Fitting a minibinder to a partly greasy, partly charged face of a thermonuclease family protein

The site on this thermonuclease family protein from Litorivicinus lipolyticus poses a mixed chemical problem. One helix presents tyrosine, alanine and leucine beside a cluster of aspartates, with arginines close by, so a binder must cover nonpolar surface while negotiating charges of both signs. What follows rests on computation, with every structure modelled and every ranking a prediction of binding, not a measurement.

The target sequence is MKKALKNTLIIGGFAVFVALDRSGLLDQASAPGSAIERELSGTVRVIDGDSLALGATQIRLYGIDAPEGRQRCRDPQGREYACGDDARDYLRALIGTQAIQCVEHDRDAYQRRVSVCSAGGQDLNWLMVESGHAVAYTRFTDRYQRAEDIARANSAGLWRGTFERPERWRANNPR

The starting binder, 63 residues long, is SIEPVVERALIAVIVEIRRRRRSGRSDDNAELIELAFRLLRILKRLGNPNYKYLKEEVEEVVQ

The two are predicted to dock like this:
């Protein structure tokens, strides 16, 4: 009884607490140049841990990489779990019914807006990495490396156990 | 401020309860559920803007 609660709470809740205490980066959400200038409100649909839709607008979270929906990860006991579902659930709960505000940094080959998004003044991209529900995608930016370092140090989310980085998992599990 | 920390802790608890349900584990979730309600009460007192949504999430996972 205490064992399961202790393991879950120490890793998850403790990681979130420590990360917030060390976070000087919550105020770094601005980007020059090509930006989505307006607050996007209305029905936000979370597709997975790094993708969402706002009406017809497809948004990919910049600089982070969440587990794929088919991807399995391992907990501290070596048991497999659906880590992609956890990531999606976490992002959905972070947003809740709040409006989101996105700044577009790029467009991908599928015309998704590759963006840094916030809800309630909190950087969603940062929080997904800091909670261990996504990894920093350092091929494109170093912006979230510190969030990942925090997640790793706190054994948060994915870092509680073992997992293949999503980019490598996709390479090993093509569609 | 303590409010974002409490909110994220509750989200982590909800995600863990769901993870256990998806894996078919009937482990005793009673401590996690108790913790979820305690965190909800704190968020209510703080006037957290996500409170109503998170309350519905907790109610869904405890049924």

The binder lays its first helix along the site. Its Arg8 and Ile11 meet the nonpolar patch around the target's Leu94, Val15 sits midway, and Arg19 and Arg22 reach the acidic end. Asn50 and Tyr53 add a second foothold near the target's Ala93. Each variant is compared with the parent, the best design up to that point.

Replacing leucine 54 with methionine, in the binder's third helix, lowers predicted affinity. The leucine only grazes the target's Ala93, yet the variant has no reliable docking. So slight a contact does not explain the loss, and the parent stays.

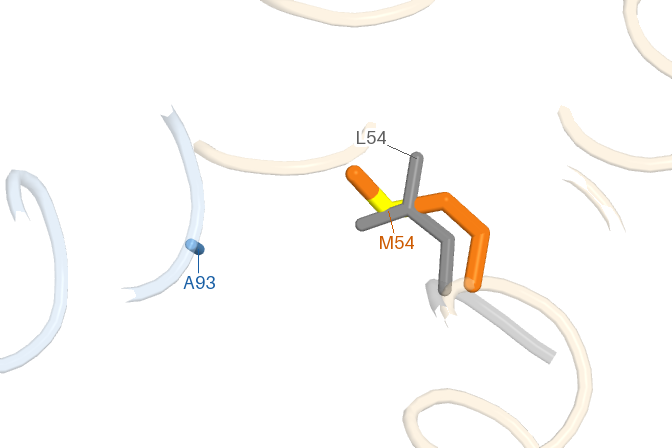
Leucine 54 to methionine near the target's Ala93, with the old side chain gray, the new one orange and the target's residues blue. The close-ups each come from a single predicted structure, whose polar contacts are dashed; a bond that most other predictions lack is treated as absent in the text.

Isoleucine 11 to alanine, together with glutamate 31 to aspartate, ranks worse. The model can no longer place the binder with confidence. Ile11 nestles against the target's Tyr90, Ala93 and Leu94, while Glu31, in the second helix, has no lasting partner on the target. Lost nonpolar contact is the likelier cause, though the two replacements are not separated.

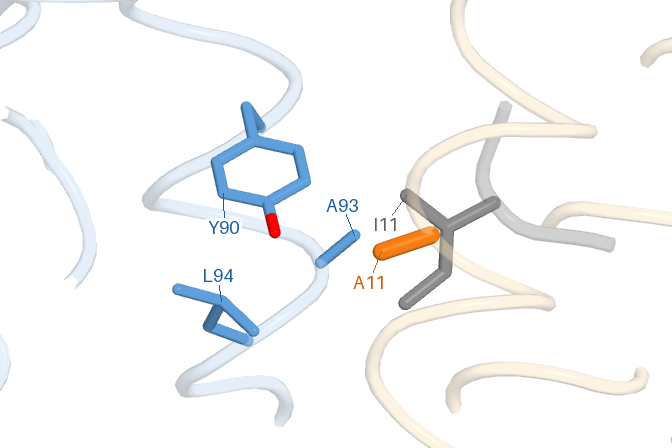
Isoleucine 11 to alanine, with the target's Tyr90, Ala93 and Leu94.

With proline 4 changed to asparagine, predicted affinity is higher. Near the start of the first helix, the proline only brushes the target's Gln122, whereas asparagine rests against it, plausibly a better match for a polar amide. The binder's Arg18 also loses its close approach to the like-charged Arg92 of the target. This variant becomes the parent.

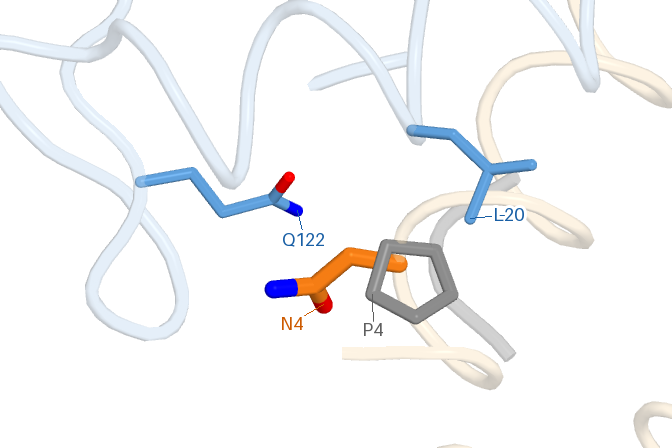
Proline 4 to asparagine, with the target's Leu20 and Gln122.

Alanine 9 to lysine, also in the first helix, ranks far better. The alanine has only a glancing contact with the target's own Ile11, and the lysine has no steady partner on the target, so the contacts do not account for the gain. Lys9 is carried forward.

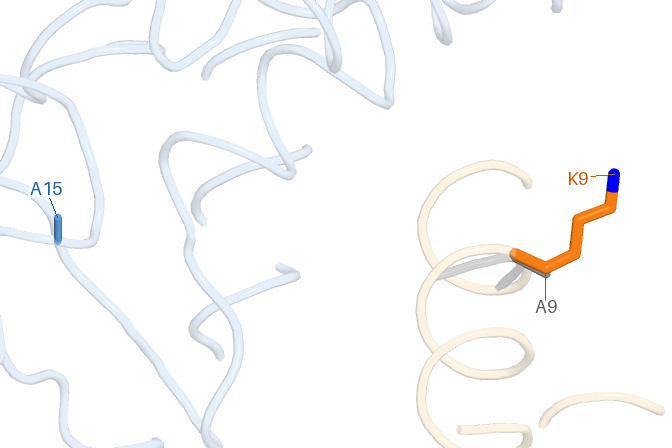
Alanine 9 to lysine, with the target's Ala15.

Turning arginine 22 into glutamate makes predicted affinity far lower. The arginine, at the far end of the first helix, forms salt bridges with the target's Asp86 and Asp89, and the variant has no dependable binding mode. A carboxylate here probably trades attraction for repulsion, and the parent keeps its arginine.

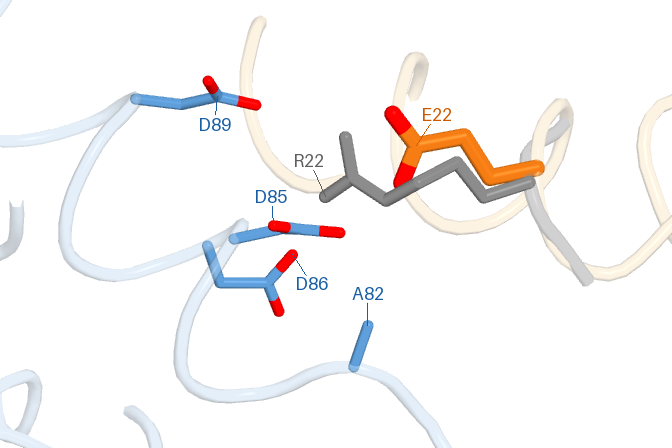
Arginine 22 to glutamate, laid onto the earlier pose, with the target's Asp85, Asp86 and Asp89.

The variant combining isoleucine 11 to leucine with arginine 25 to glutamate ranks far worse. Arg25, in the loop after the first helix, lies near the target's Arg79, so reversing its charge looks attractive on paper. Yet the model finds no convincing complex, and the reshaped side chain at 11, the new charge or both could be responsible.

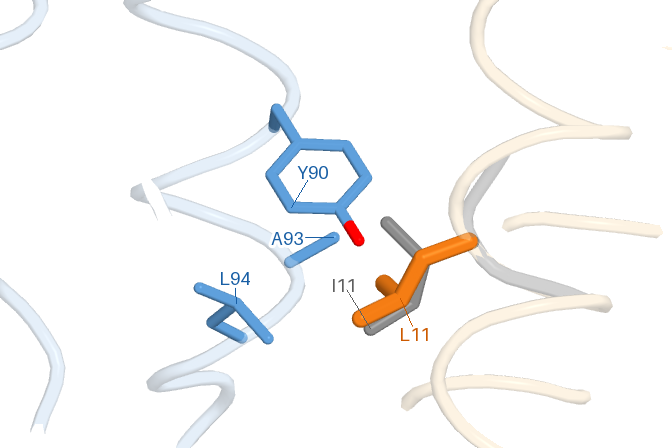
Isoleucine 11 to leucine, laid onto the earlier pose, with the target's Tyr90, Ala93 and Leu94.

For isoleucine 11 to glutamine, again with arginine 25 to glutamate, predicted affinity is far lower. The docking is once more uncertain. A polar amide should suit the target's Tyr90, Ala93 and Leu94 poorly, but the accompanying glutamate prevents a clean reading.

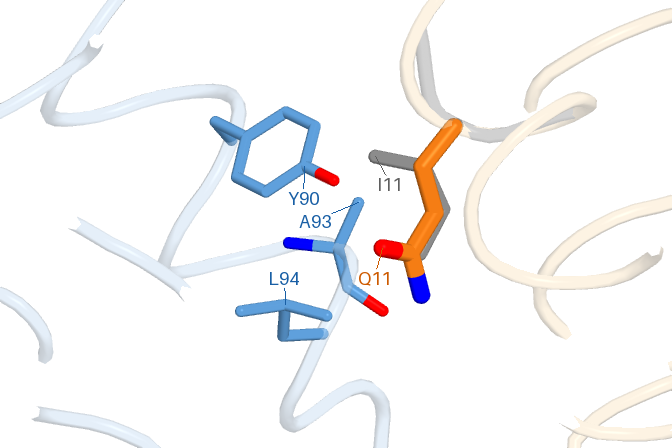
Isoleucine 11 to glutamine, laid onto the earlier pose, with the target's Tyr90, Ala93 and Leu94.

Isoleucine 11 to arginine, on its own, ranks far worse. No trustworthy placement emerges, and this time position 11 alone is responsible. A long, charged side chain presumably cannot substitute for a compact hydrocarbon on that patch. The parent retains Ile11 and Arg25.

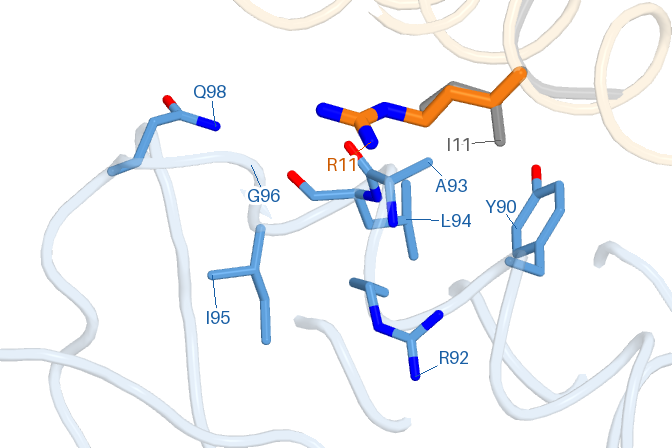
Isoleucine 11 to arginine, laid onto the earlier pose, with target residues including Tyr90, Ala93 and Leu94.

Changing asparagine 50 to glutamine and tyrosine 53 to phenylalanine raises predicted affinity. Asn50, in the loop before the third helix, hydrogen bonds to the backbone of the target's Ala93. The longer glutamine instead bonds to the backbones of Ile95 and Thr97 and to the Thr97 side chain, and leans on Gln98. Phe53 keeps the tyrosine's contacts with the target's Ala93 and Gly96 and adds Thr97.

Elsewhere, the binder's Arg8 settles against the target's Leu94 and Arg22 against Asp85, though Arg18 is again near the target's Arg92. A better grip on the target's loop may explain the gain, but neither replacement can be credited alone. Both enter the parent.

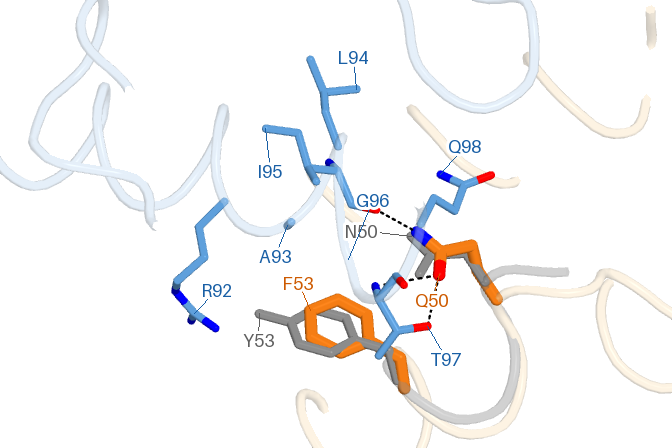
Asparagine 50 to glutamine and tyrosine 53 to phenylalanine, with the target's Ala93, Ile95, Gly96, Thr97 and Gln98.

Arginine 22 to histidine ranks far worse. In this parent the arginine bridges to the target's Asp85, Asp86 and Asp89. With histidine, the binder adopts a different pose, in which the ring just skims the target's His105. Short and mostly neutral, histidine shares with glutamate the lack of a long cationic side chain, which seems to be what anchors this end.

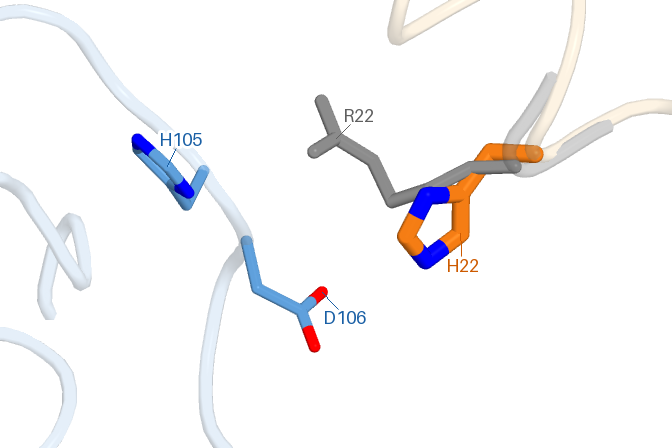
Arginine 22 to histidine, with the old binder laid onto the new pose beside the target's His105 and Asp106.

When serine 23 becomes tyrosine, predicted affinity is lower. The serine, at the end of the first helix, hardly reaches the target's Glu80 and Tyr81. Tyrosine lies against Tyr81 and hydrogen bonds to the Ala82 backbone, but the binder's Arg22 loses its bridge to Asp85. The bulky ring may disturb its neighbour by more than its new contacts repay, and it is not kept.

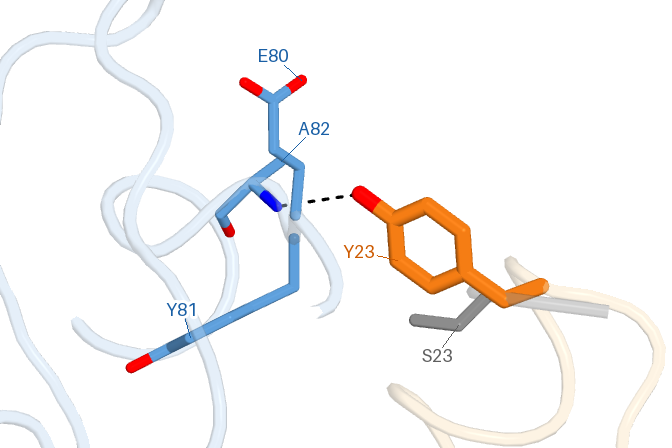
Serine 23 to tyrosine, with the target's Glu80, Tyr81 and Ala82.

Glutamate 7 to alanine, paired with serine 23 to glutamine, ranks better. Glu7, in the first helix, has only marginal contact with the target's Leu94 and Gln122, and alanine has none that persists. Gln23 hydrogen bonds to the target's Asp75 and the Glu80 backbone and rests on Tyr81, while the binder's Gln50 gives up its bond to Ile95. A flexible amide appears to suit these strands, though removing the glutamate could also contribute. This pair makes the new parent.

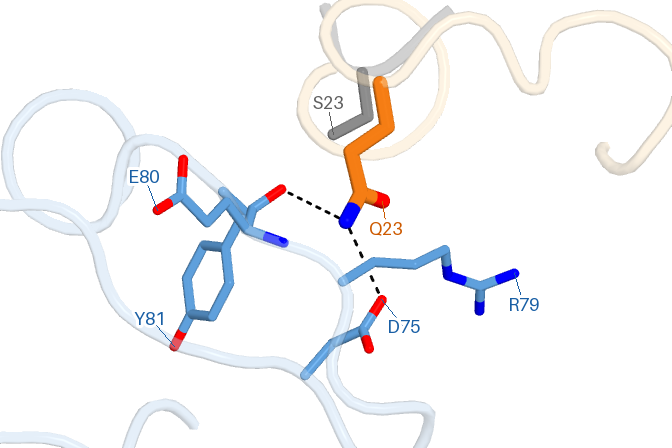
Serine 23 to glutamine, with the target's Asp75, Arg79, Glu80 and Tyr81.

Isoleucine 11 to leucine, now alone, gives lower predicted affinity. Leucine still covers the target's Tyr90, Ala93 and Leu94, but the binder's Asn4 loses its contact with Gln122 and Arg8 its contact with Leu94. Moving the branch by one carbon may shift how the helix sits, which suggests that shape matters here as well as hydrophobicity. Isoleucine stays.

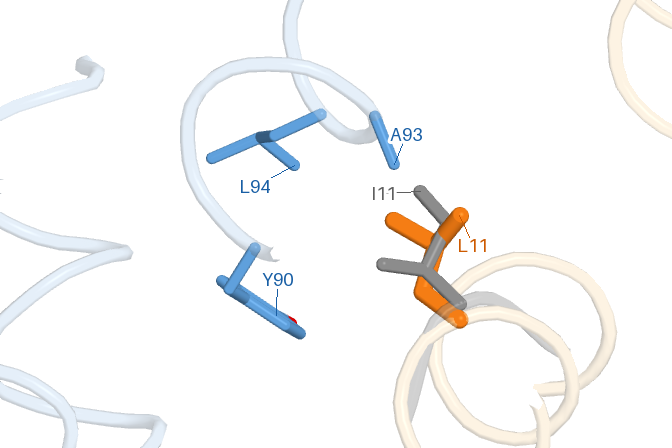
Isoleucine 11 to leucine, with the target's Tyr90, Ala93 and Leu94.

Arginine 18 to alanine leaves the ranking about level. It removes a positive charge of the first helix from beside the target's Arg92, leaving a faint contact with Asp89, while the binder's Arg22 no longer lies against Asp85. Either the repulsion costs little or the effects cancel, and the parent is unchanged.

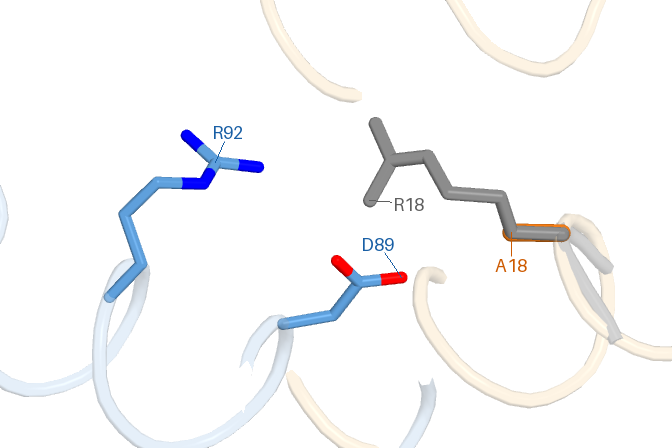
Arginine 18 to alanine, with the target's Asp89 and Arg92.

With alanine 12 to phenylalanine and arginine 18 to asparagine, predicted affinity hardly moves. Despite its size, Phe12 in the first helix only grazes the target's Tyr90, as alanine does, and Asn18 only brushes Asp89. The binder's Glu16 loses its salt bridge to the target's Arg160 without an evident net penalty. Neither replacement is adopted.

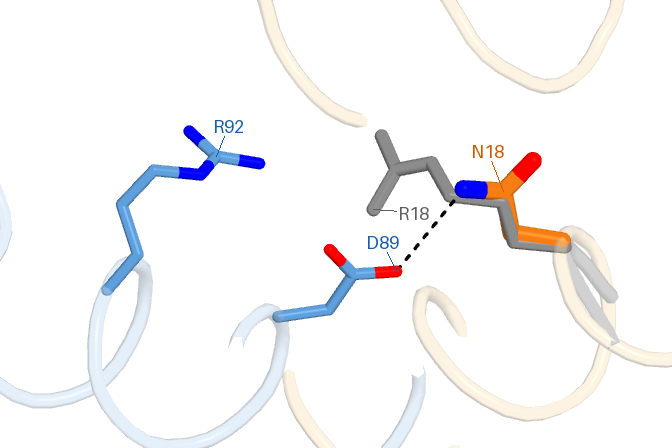
Arginine 18 to asparagine, with the target's Asp89 and Arg92.

Arginine 18 to methionine with arginine 19 to histidine ranks about the same as the parent. Met18 lies against the target's Asp89. Arg19 contacts the target's Tyr81 and bridges to Asp86, but sits near the like-charged Arg160. His19 keeps the contacts with Tyr81 and Asp86 and hydrogen bonds to both Asp86 and Arg160. Losing a salt bridge while easing repulsion may be an even trade, and the parent stands.

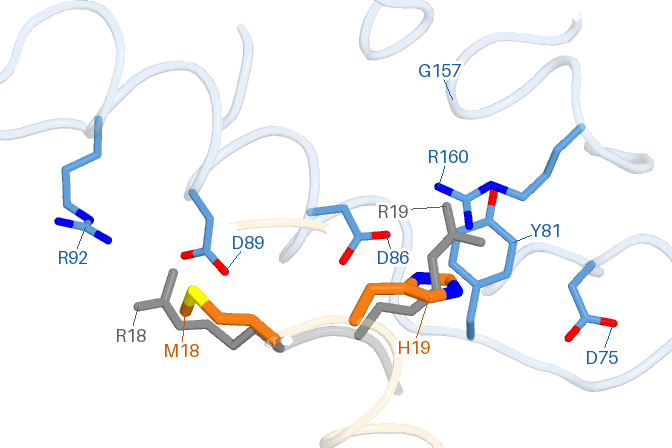
Arginine 18 to methionine and arginine 19 to histidine, with the target's Tyr81, Asp86, Asp89, Arg92 and Arg160.

The best design overall is that parent, carrying Asn4, Ala7, Lys9, Gln23, Gln50 and Phe53. It ranks far better than the start, and its interface is predicted with confidence.

Its sequence is SIENVVARKLIAVIVEIRRRRRQGRSDDNAELIELAFRLLRILKRLGNPQYKFLKEEVEEVVQ

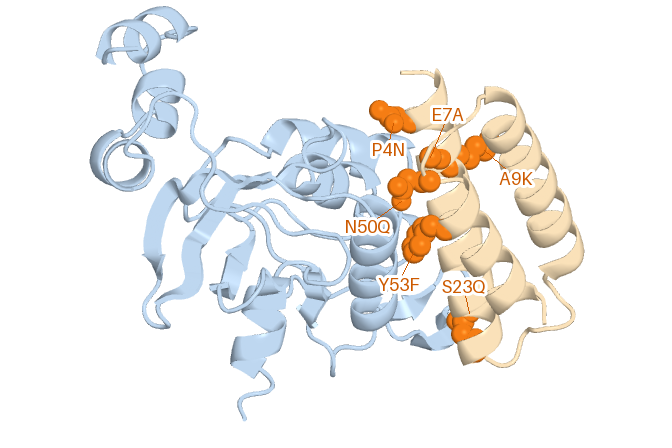
The final complex, with the target pale blue, the binder pale orange and the side chains that differ from the start as orange spheres.

For this target, the predictions favor a helix held at two points: isoleucine at binder position 11 against the target's Tyr90, Ala93 and Leu94, and arginine at 22 against Asp86 and Asp89. The binder's Arg8, Val15 and Arg19 fill out that face, and its Glu16 and Glu57 pair with the target's Arg160 and Arg92, though none of these is tested alone. Around the edges, the favored designs place amides at 4, 23 and 50 and phenylalanine at 53, the last three introduced only in paired replacements. Lysine at 9 is strongly favored for reasons the contacts leave open, while position 18 tolerates varied side chains.

The predictions argue against changing the size, branching or polarity of Ile11, against glutamate or histidine at 22, and against tyrosine at 23 or methionine at 54. They also offer no reward for removing like-charge neighbours at 18, 19 or 25 in the combinations tried.